# Editing a minibinder against a laminin G-like domain

The target was the laminin G-like domain of the EGF and laminin G domain-containing protein from *Acropora millepora*.

Target sequence: NTATFVNEDGFIKLEKWSPPSNGVISLFFKTPYEKGVLLYNGMPEKDFFQVEIINETSVGLSYNIGNGVRKIELSLGDKQVNDRSWHHVMIYHNMKVFGFRLDNQEGKHENPLFLKRELNLNNELYVAGYPYDVSKGFVGCIRGLDVNGEVQDLSKLAGEAVFVKSGC

Starting minibinder: NPKLSPEEEEAAREAFYKRYDQLVKAYKAGKISIEKYREEAKERLAKKAGGKEAFEEEVDEAVESFKAYIEKLEQ

Predicted complex (target, then binder):
Amino acid sequence: NTATFVNEDGFIKLEKWSPPSNGVISLFFKTPYEKGVLLYNGMPEKDFFQVEIINETSVGLSYNIGNGVRKIELSLGDKQVNDRSWHHVMIYHNMKVFGFRLDNQEGKHENPLFLKRELNLNNELYVAGYPYDVSKGFVGCIRGLDVNGEVQDLSKLAGEAVFVKSGC
Amino acid sequence: NPKLSPEEEEAAREAFYKRYDQLVKAYKAGKISIEKYREEAKERLAKKAGGKEAFEEEVDEAVESFKAYIEKLEQ
């Protein structure tokens, strides 16, 4: 269940992320590059989340659930995320928190009490692509994409996509 | 991220879904060749590497994917 995104144009599109009360998305990535959007769902100026490689040591989660953009940037410090080793990212959302993990680093924000709602995202879940700027697409390998406990068949999905190869 | 009107957001998503058609159109119009595509891929990948040299293996892979896509459409 591994795919290679060979350039910025390659991506995989899945149904929108729609967790009923608790939601988790996790994956492993491997890349020599220091930038790229791993996951995106939503719309600019509305509700969204975005996971992206920020620089050679850091991956960030940005999101808006109705009270403005919030960010969690996690850094591996002296280690690099673009060292061609597998790195794990996870986001999770429930009524109390929106959280993010990069390898052994973790961060979260408490959701406001008066805005405790189901996550209401428009459009589709994009893997390795950003539909508003193609140049932000992730280049590299992804494996083990798990959406709310359902592991995606990336090998099969890659075969149906352009600029995406099965395997790594 | 620039602020977009609802119409601009829809246009951006539509263009994103049609980008492969845009690549084909540029290729058929002679605005991009395989050689030019390789040069652009190398520049884009180098930018993602922080301005360092692009990795030749990944550039080769991108070019081969583009060639395969063009060949598929010519059938």

All structures and outcomes here were predicted by computer, not measured in a laboratory.

## Mutant 1: Tyr17→Glu

Tyr17→Glu, in the binder's first helix, sent predicted affinity sharply up. The tyrosine had rested against target Lys13 and Tyr126, hydrogen bonding to Tyr126 and Glu124. Glutamate kept the packing and the bond to Tyr126 and added a salt bridge with target Lys13, although it lay near the like charge of Glu124. Elsewhere, binder Asn1 reached target Tyr40 and Pro44, while binder Arg13 left target Tyr132.

Pairing with the lysine probably outweighed repulsion from the neighboring acid. This mutant replaced the starting design as the running best.

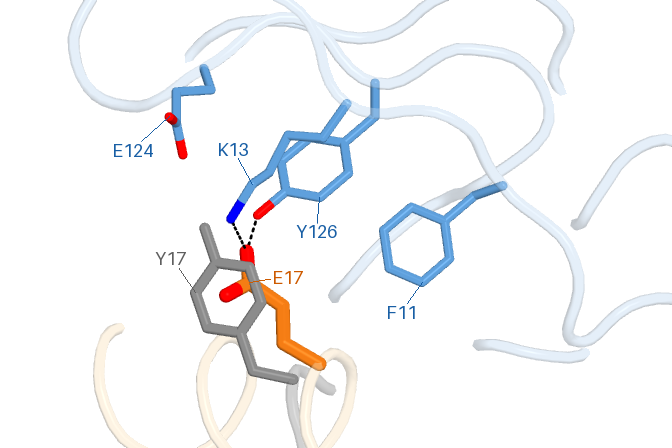
Binder Tyr17→Glu, with the old side chain in gray, the new one in orange, and target Phe11, Lys13, Glu124 and Tyr126 in blue. Throughout, dashed lines are the polar contacts of just the one model drawn; only those that persist from model to model count as bonds in the text.

## Mutant 2: Lys48→Ile

Lys48→Ile, in the binder's second helix, was predicted to be unfavorable for binding. Lysine had laid its hydrocarbon stem against target Tyr33 and Val139, while forming a salt bridge with Glu8 and hydrogen bonds to the backbone of Ser135 and Gly137.

Isoleucine preserved the nonpolar packing and a main-chain hydrogen bond with target Glu34, and also touched target Lys35. It could not replace the bonds of the charged tip, which likely explained the decline. Binder Asn1 lost contacts too, and Lys48 was retained.

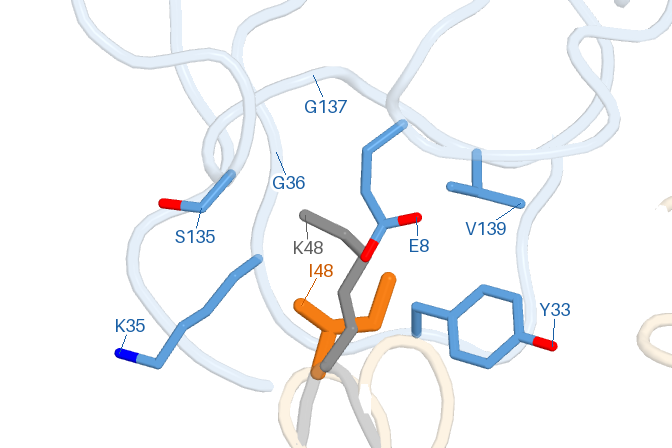
Binder Lys48→Ile among target Glu8, Tyr33, Lys35, Ser135, Gly137 and Val139.

## Mutant 3: Leu4→Pro and Leu23→Tyr

After Leu4→Pro and Leu23→Tyr, modeled binding was greatly reduced. In the binder's opening loop, Leu4 had lain against target Pro44 and Tyr132, whereas proline met Met43 and Asn122. In the first helix, Leu23 had packed against target Phe163, whereas tyrosine only grazed Asp9. Binder Asn1 also moved from target Tyr40 and Pro44 to Lys46 and Asp47.

Lost packing between leucines and aromatic rings may have been costly, but neither edit could be blamed separately. Both were discarded.

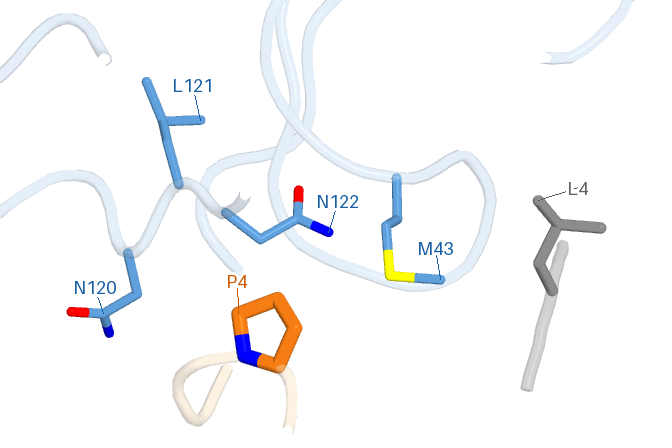
Binder Leu4→Pro, with the old binder laid onto the new pose, beside target Met43, Asn120, Leu121 and Asn122.

## Mutant 4: Phe16→Asp

Taken alone, Phe16→Asp gave a mutant expected to bind far less tightly than the running best. From the binder's first helix, the phenylalanine ring had nestled among target Phe11, Tyr126, Gly129, Tyr130, Pro131 and Val134. With aspartate, the binder could not be placed reliably, so its new contacts were unknown.

A short, charged side chain presumably suited this largely nonpolar patch poorly, since it fills less space and is costly to remove from water. Phe16 stayed.

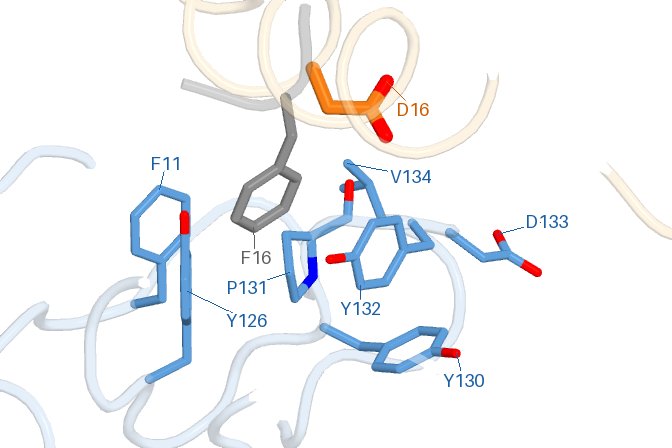
Binder Phe16→Asp with target Phe11, Tyr126, Tyr130, Pro131 and Val134.

## Mutant 5: Lys48→Arg

With Lys48→Arg, affinity for the target was predicted to decrease. Arginine reproduced much of lysine's role, packing against target Tyr33 and Val139 and bonding to the backbone of Glu34, Ser135 and Gly137. It even added a bond to the backbone of target Lys35, but the salt bridge with target Glu8 disappeared. So did a hydrogen bond from binder Tyr20 to target Val162 and a salt bridge from binder Arg44 to target Asp9.

Isoleucine had also lost the Glu8 pairing, suggesting that the site needed a precisely placed positive charge. The edit was dropped.

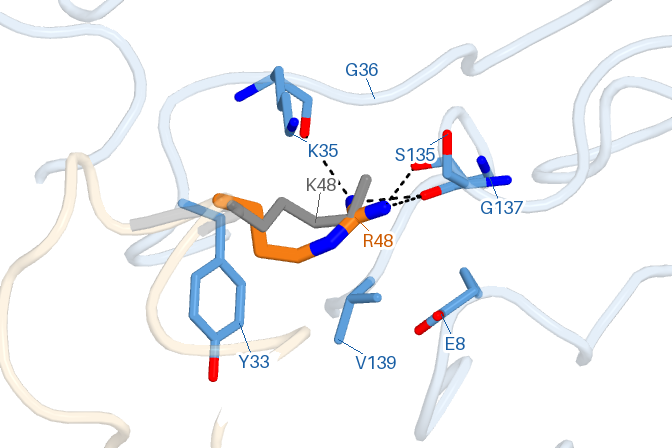
Binder Lys48→Arg among target Glu8, Tyr33, Lys35, Ser135, Gly137 and Val139.

## Mutant 6: Phe55→Pro and Glu58→Asp

Phe55→Pro and Glu58→Asp together moved predicted affinity up. Phe55, in the loop before the binder's third helix, had touched target Pro32 and Tyr33; proline kept only Tyr33. Within that helix, Glu58 had packed against target Tyr33 and formed a salt bridge with Arg84. The shorter aspartate gave up the bridge but added a hydrogen bond to Tyr33. Binder Asn1 gained packing against target Phe48, as did binder Glu61 against target Lys165.

A stiffer loop or the new hydrogen bond could have helped, though their effects were not separated. Both edits entered the running best.

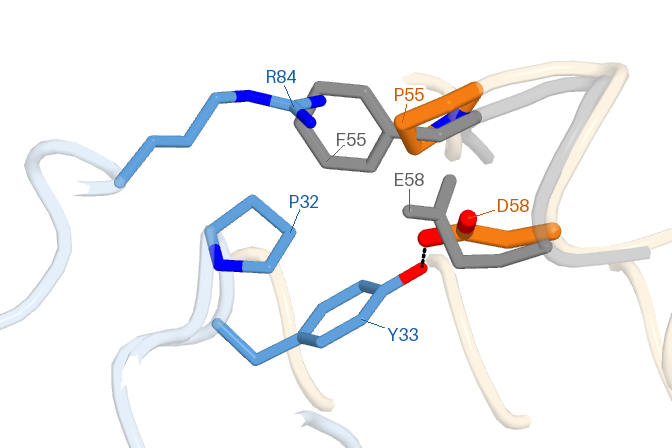
Binder Phe55→Pro and Glu58→Asp beside target Pro32, Tyr33 and Arg84.

## Mutant 7: Phe16→Asp

Phe16→Asp, made in the updated running best, was computed to be strongly unfavorable. This time the binder adopted a shifted pose, in which aspartate touched target Phe11, hydrogen bonded to Tyr126 and formed a salt bridge with Lys13. The ring's contacts with target Gly129, Tyr130, Pro131 and Val134 were gone, and the contacts of the binder's opening loop changed.

The new polar bonds apparently could not compensate for losing broad aromatic packing. Phe16 was again retained.

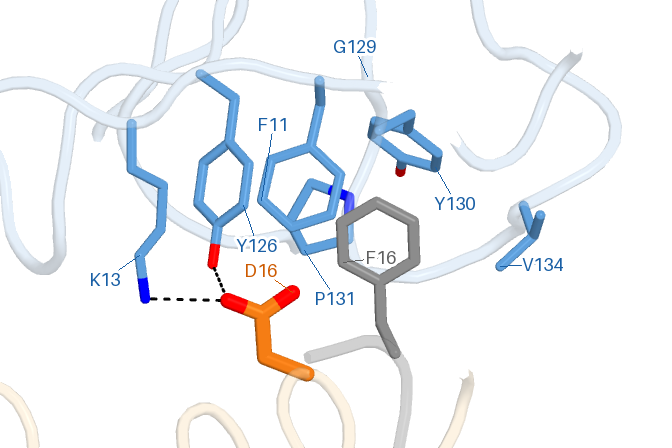
Binder Phe16→Asp with target Phe11, Lys13, Tyr126, Tyr130, Pro131 and Val134.

## Mutant 8: Glu17→Tyr

After Glu17→Tyr, which restored the binder's starting residue, predicted binding was reduced. Glutamate's salt bridge with target Lys13 and hydrogen bond to Tyr126 were lost, and tyrosine now found no lasting partner, unlike in the starting design. Binder Asn1 also withdrew from target Tyr40, Pro44 and Phe48.

This reversal supported the inference that an acid facing target Lys13 was useful. Glu17 remained.

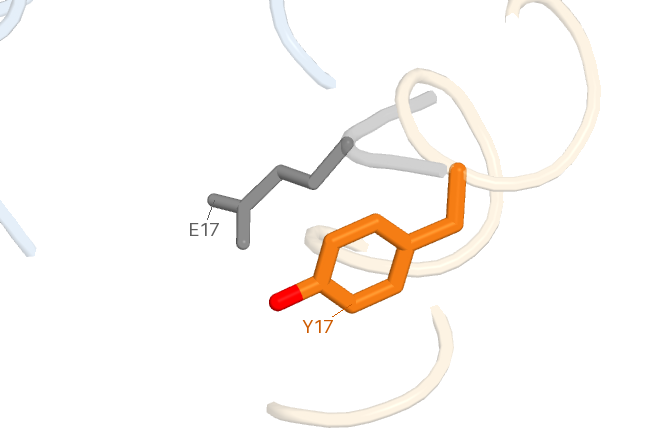
Binder Glu17→Tyr, with the old binder laid onto the new pose and no target residue near enough to be drawn.

## Mutant 9: Glu9→Leu

On its own, Glu9→Leu gave a mutant expected to bind about as tightly as the running best. Early in the binder's first helix, glutamate had packed against target Met43, Pro44 and Tyr132 and hydrogen bonded to Asn123 and Tyr132. Leucine kept only the packing with Pro44 and Tyr132.

Binder Asn1 lost contacts, while binder Arg13 gained a hydrogen bond to target Tyr126 and packing against Tyr132. Either these gains compensated or the lost bonds had contributed little. The edit was not kept.

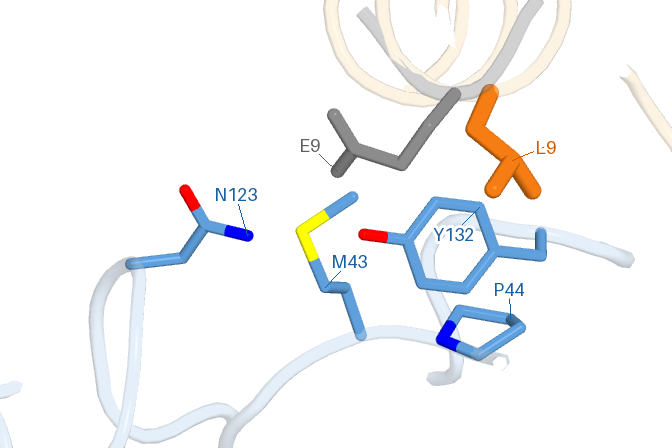
Binder Glu9→Leu beside target Met43, Pro44, Asn123 and Tyr132.

## Mutant 10: Asn1→Trp

Asn1→Trp, at the binder's amino terminus, left predicted affinity essentially flat. Asparagine had hydrogen bonded to target Tyr40 and Tyr130 and rested against Tyr40, Pro44 and Phe48. Tryptophan instead spread across target Phe48, Ser62, Val69 and Lys71 and bonded to Gln50.

Binder Pro2 meanwhile lost target Tyr132, and binder Leu4 and Glu9 lost target Pro44. The large ring seemed to trade one set of contacts for another of similar worth, and Asn1 stayed.

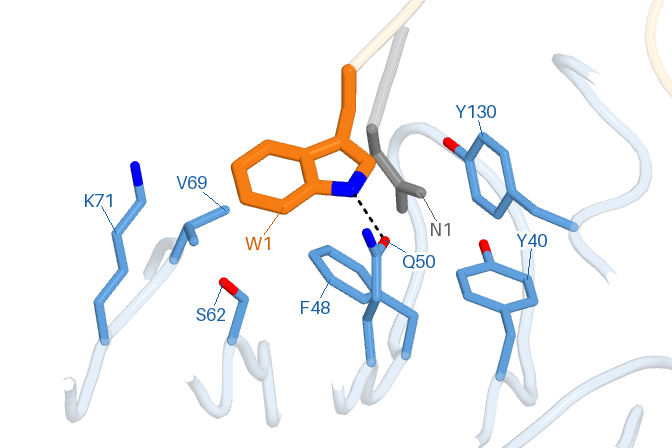
Binder Asn1→Trp with target Tyr40, Phe48, Gln50, Ser62, Val69, Lys71 and Tyr130.

## Mutant 11: Ser65→Tyr

Ser65→Tyr, in the binder's third helix, had no clear effect on modeled binding. Serine had touched only target Phe163. Tyrosine also reached target Val6, Val162 and Lys165 and hydrogen bonded to the backbone of Ala161 and Phe163.

Binder Asn1, however, parted from target Tyr40, Pro44 and Phe48. Whether this offset the gains was unclear, but a wider local footprint did not ensure a better design. The serine was kept.

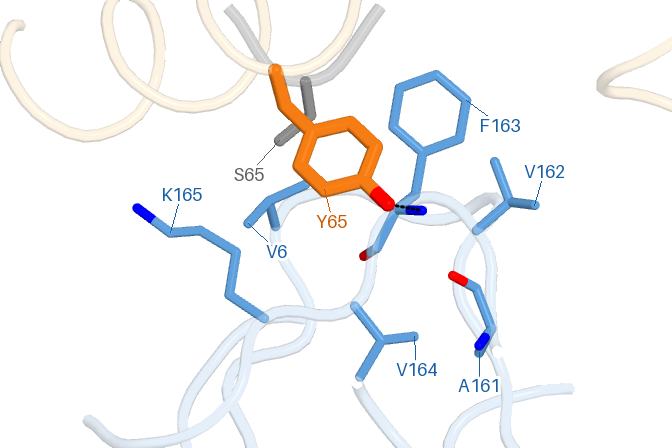
Binder Ser65→Tyr beside target Val6, Ala161, Val162, Phe163 and Lys165.

## Mutant 12: Glu17→Leu and Gly50→Tyr

Following Glu17→Leu and Gly50→Tyr, computed binding was much weaker. Leucine touched target Phe11 but lost glutamate's interactions with Lys13 and Tyr126. In the loop after the binder's second helix, tyrosine leaned against target Glu34, which glycine had scarcely reached. Binder Glu9 and Arg13 gained bonds to target Glu45 and Glu124, respectively, while binder Asn1 lost contacts.

The decline was consistent with the earlier evidence for the Lys13 salt bridge, although replacing a flexible loop glycine might also have hurt. Neither edit was carried forward.

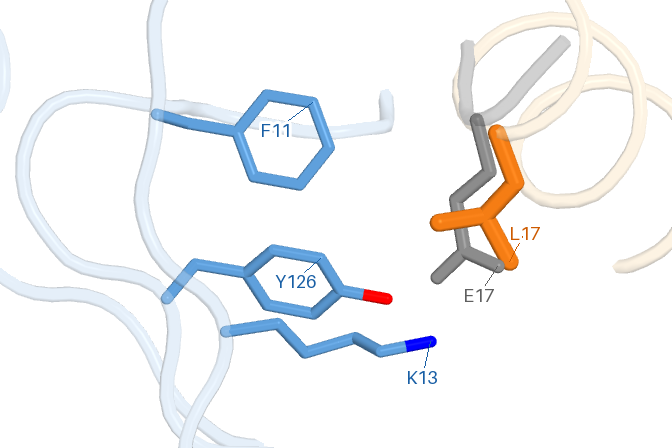
Binder Glu17→Leu beside target Phe11, Lys13 and Tyr126.

## Mutant 13: Tyr37→Phe and Lys48→Met

After Tyr37→Phe and Lys48→Met, both in the binder's second helix, predicted binding fell. Without its hydroxyl, residue 37 lost a hydrogen bond to target Asn7 and touched Phe163 instead. Methionine preserved lysine's packing against target Tyr33 and Val139 and its main-chain bond with Glu34, but not the bonds to Glu8, Ser135 and Gly137. Binder Arg13 also left target Pro131, and binder Pro55 left target Tyr33.

Like isoleucine and arginine, methionine failed to pair with target Glu8. That was a plausible cause, though Tyr37→Phe may have contributed. Both edits were set aside.

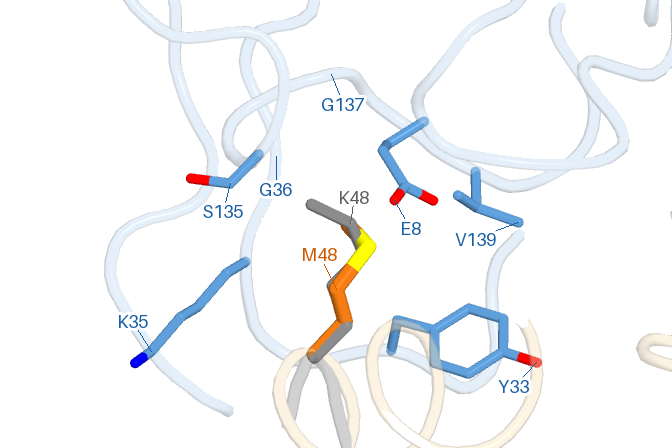
Binder Lys48→Met among target Glu8, Tyr33, Ser135, Gly137 and Val139.

## Mutant 14: Glu9→Lys

By itself, Glu9→Lys gave a mutant predicted to bind less tightly than the running best. Lysine stayed against target Pro44, bonded to its backbone and formed a salt bridge with Glu45, but abandoned Met43, Asn123 and Tyr132. Binder Arg13 gained bonds to target Glu124 and Tyr126, while binder Asn1 again lost contacts.

The tolerated leucine had kept its packing against target Tyr132, so leaving that ring may have mattered more than losing the acid. Glu9 was retained.

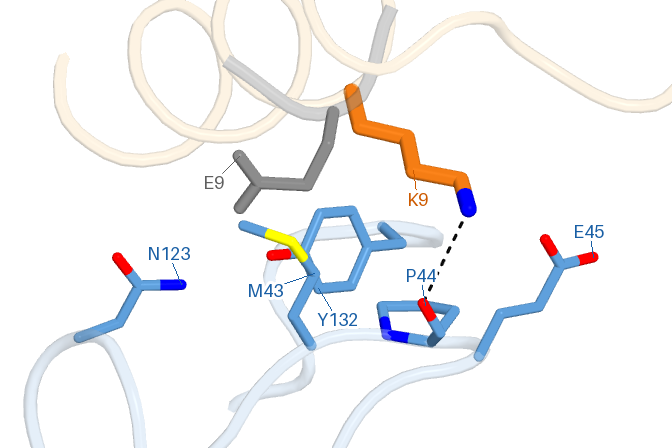
Binder Glu9→Lys beside target Met43, Pro44, Glu45, Asn123 and Tyr132.

## Mutant 15: Tyr20→Pro

With Tyr20→Pro, in the binder's first helix, affinity was predicted to increase. Tyrosine had hydrogen bonded to the backbone of target Asp9 and packed against Asp9, Phe11, Val162 and Phe163. Proline kept only Val162 and Phe163, and binder Ser65 lost its contact with target Phe163.

The contacts did not explain the gain. Proline usually disrupts or bends a helix, so a useful change of shape was conceivable but unproven. The edit joined the running best.

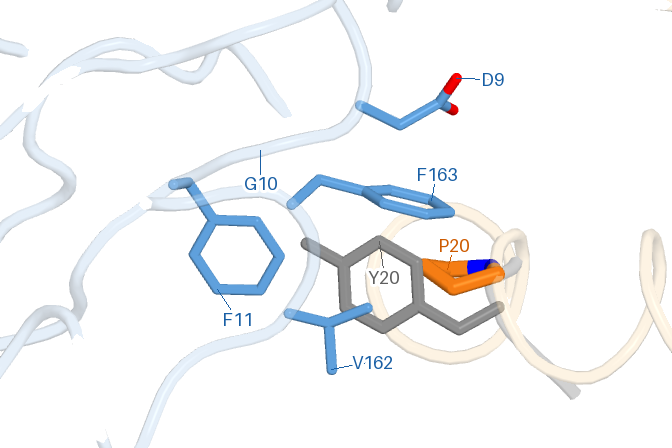
Binder Tyr20→Pro beside target Asp9, Gly10, Phe11, Val162 and Phe163.

## Mutant 16: Ala12→Leu

Ala12→Leu, in the binder's first helix, held computed affinity about level. Both side chains rested against target Tyr132, and the larger one found no further partner. Binder Asn1 and Pro2 slipped away from target Pro44, and Asn1 lost its hydrogen bond to target Tyr130. Extra nonpolar bulk seemed to offer little here, and alanine stayed.

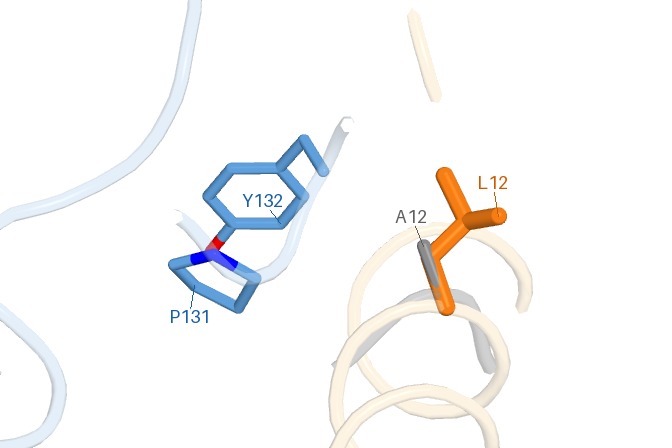
Binder Ala12→Leu beside target Pro131 and Tyr132.

## Mutant 17: Lys3→Ala

Lys3→Ala, in the binder's opening loop, had no appreciable effect on predicted binding. Lysine had lain against target Glu45 without forming a salt bridge, and alanine merely brushed it. Binder Pro2 and Leu4 lost packing against target Pro44, and Pro2 also left target Tyr132. These loop contacts appeared dispensable, and the running best was unchanged.

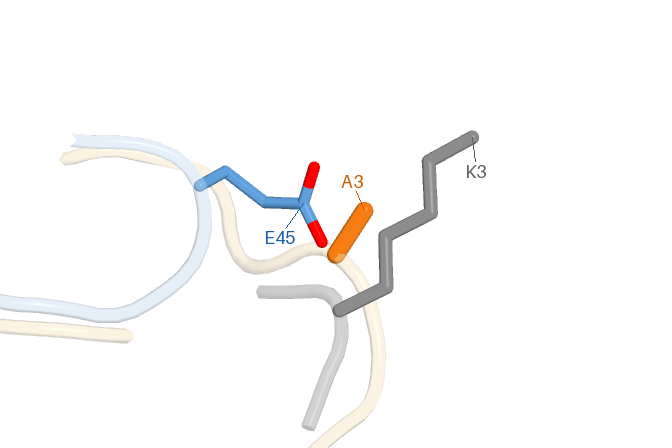
Binder Lys3→Ala beside target Glu45.

## Mutant 18: Leu4→Ser and Glu61→Arg

After Leu4→Ser and Glu61→Arg, modeled binding was about the same. Serine gave up leucine's packing against target Pro44 and Tyr132 and made no stable contact, while binder Asn1 and Pro2 also lost contacts. In the binder's third helix, arginine still touched target Val6 but lost glutamate's salt bridge with Lys165.

Unless the edits masked each other, neither the leucine packing nor this salt bridge contributed much. Neither edit was adopted.

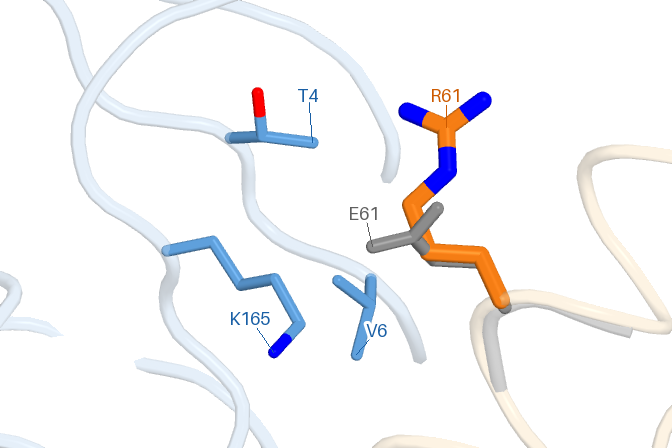
Binder Glu61→Arg beside target Thr4, Val6 and Lys165.

## The final design and the target's preferences

The best design overall was mutant 15, which combined Tyr17→Glu, Tyr20→Pro, Phe55→Pro and Glu58→Asp. It was predicted to bind far better than the starting design, with a confidently modeled interface.

Final minibinder: NPKLSPEEEEAAREAFEKRPDQLVKAYKAGKISIEKYREEAKERLAKKAGGKEAPEEDVDEAVESFKAYIEKLEQ

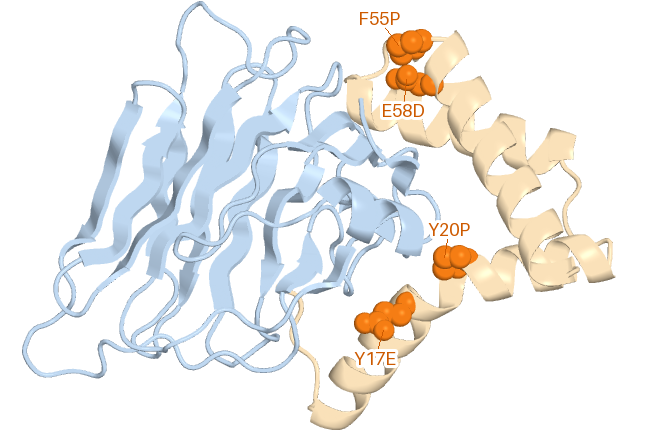
The whole final complex, with the target in pale blue, the binder in pale orange and the side chains that differ from the start as orange spheres.

The predictions favored a binder anchored at positions 16, 17 and 48. They preferred phenylalanine at 16, against the nonpolar patch around target Phe11, Tyr126 and Pro131, and glutamate at 17, opposite target Lys13. At 48 they preferred lysine, the only residue tried there that both packed against target Tyr33 and Val139 and paired with Glu8. They also favored proline at binder position 20, beside target Val162 and Phe163, and the combination of binder Pro55 and Asp58 against target Tyr33.

The predictions were more permissive at binder positions 1, 3, 12 and 65, where the side chains tried made little difference, and position 9 accepted glutamate or leucine, both of which touched target Tyr132. They argued against aspartate at 16, removing the acid at 17, lysine at 9 and the pairing of proline at 4 with tyrosine at 23. They likewise disfavored replacing binder Lys48, even with an arginine of the same charge.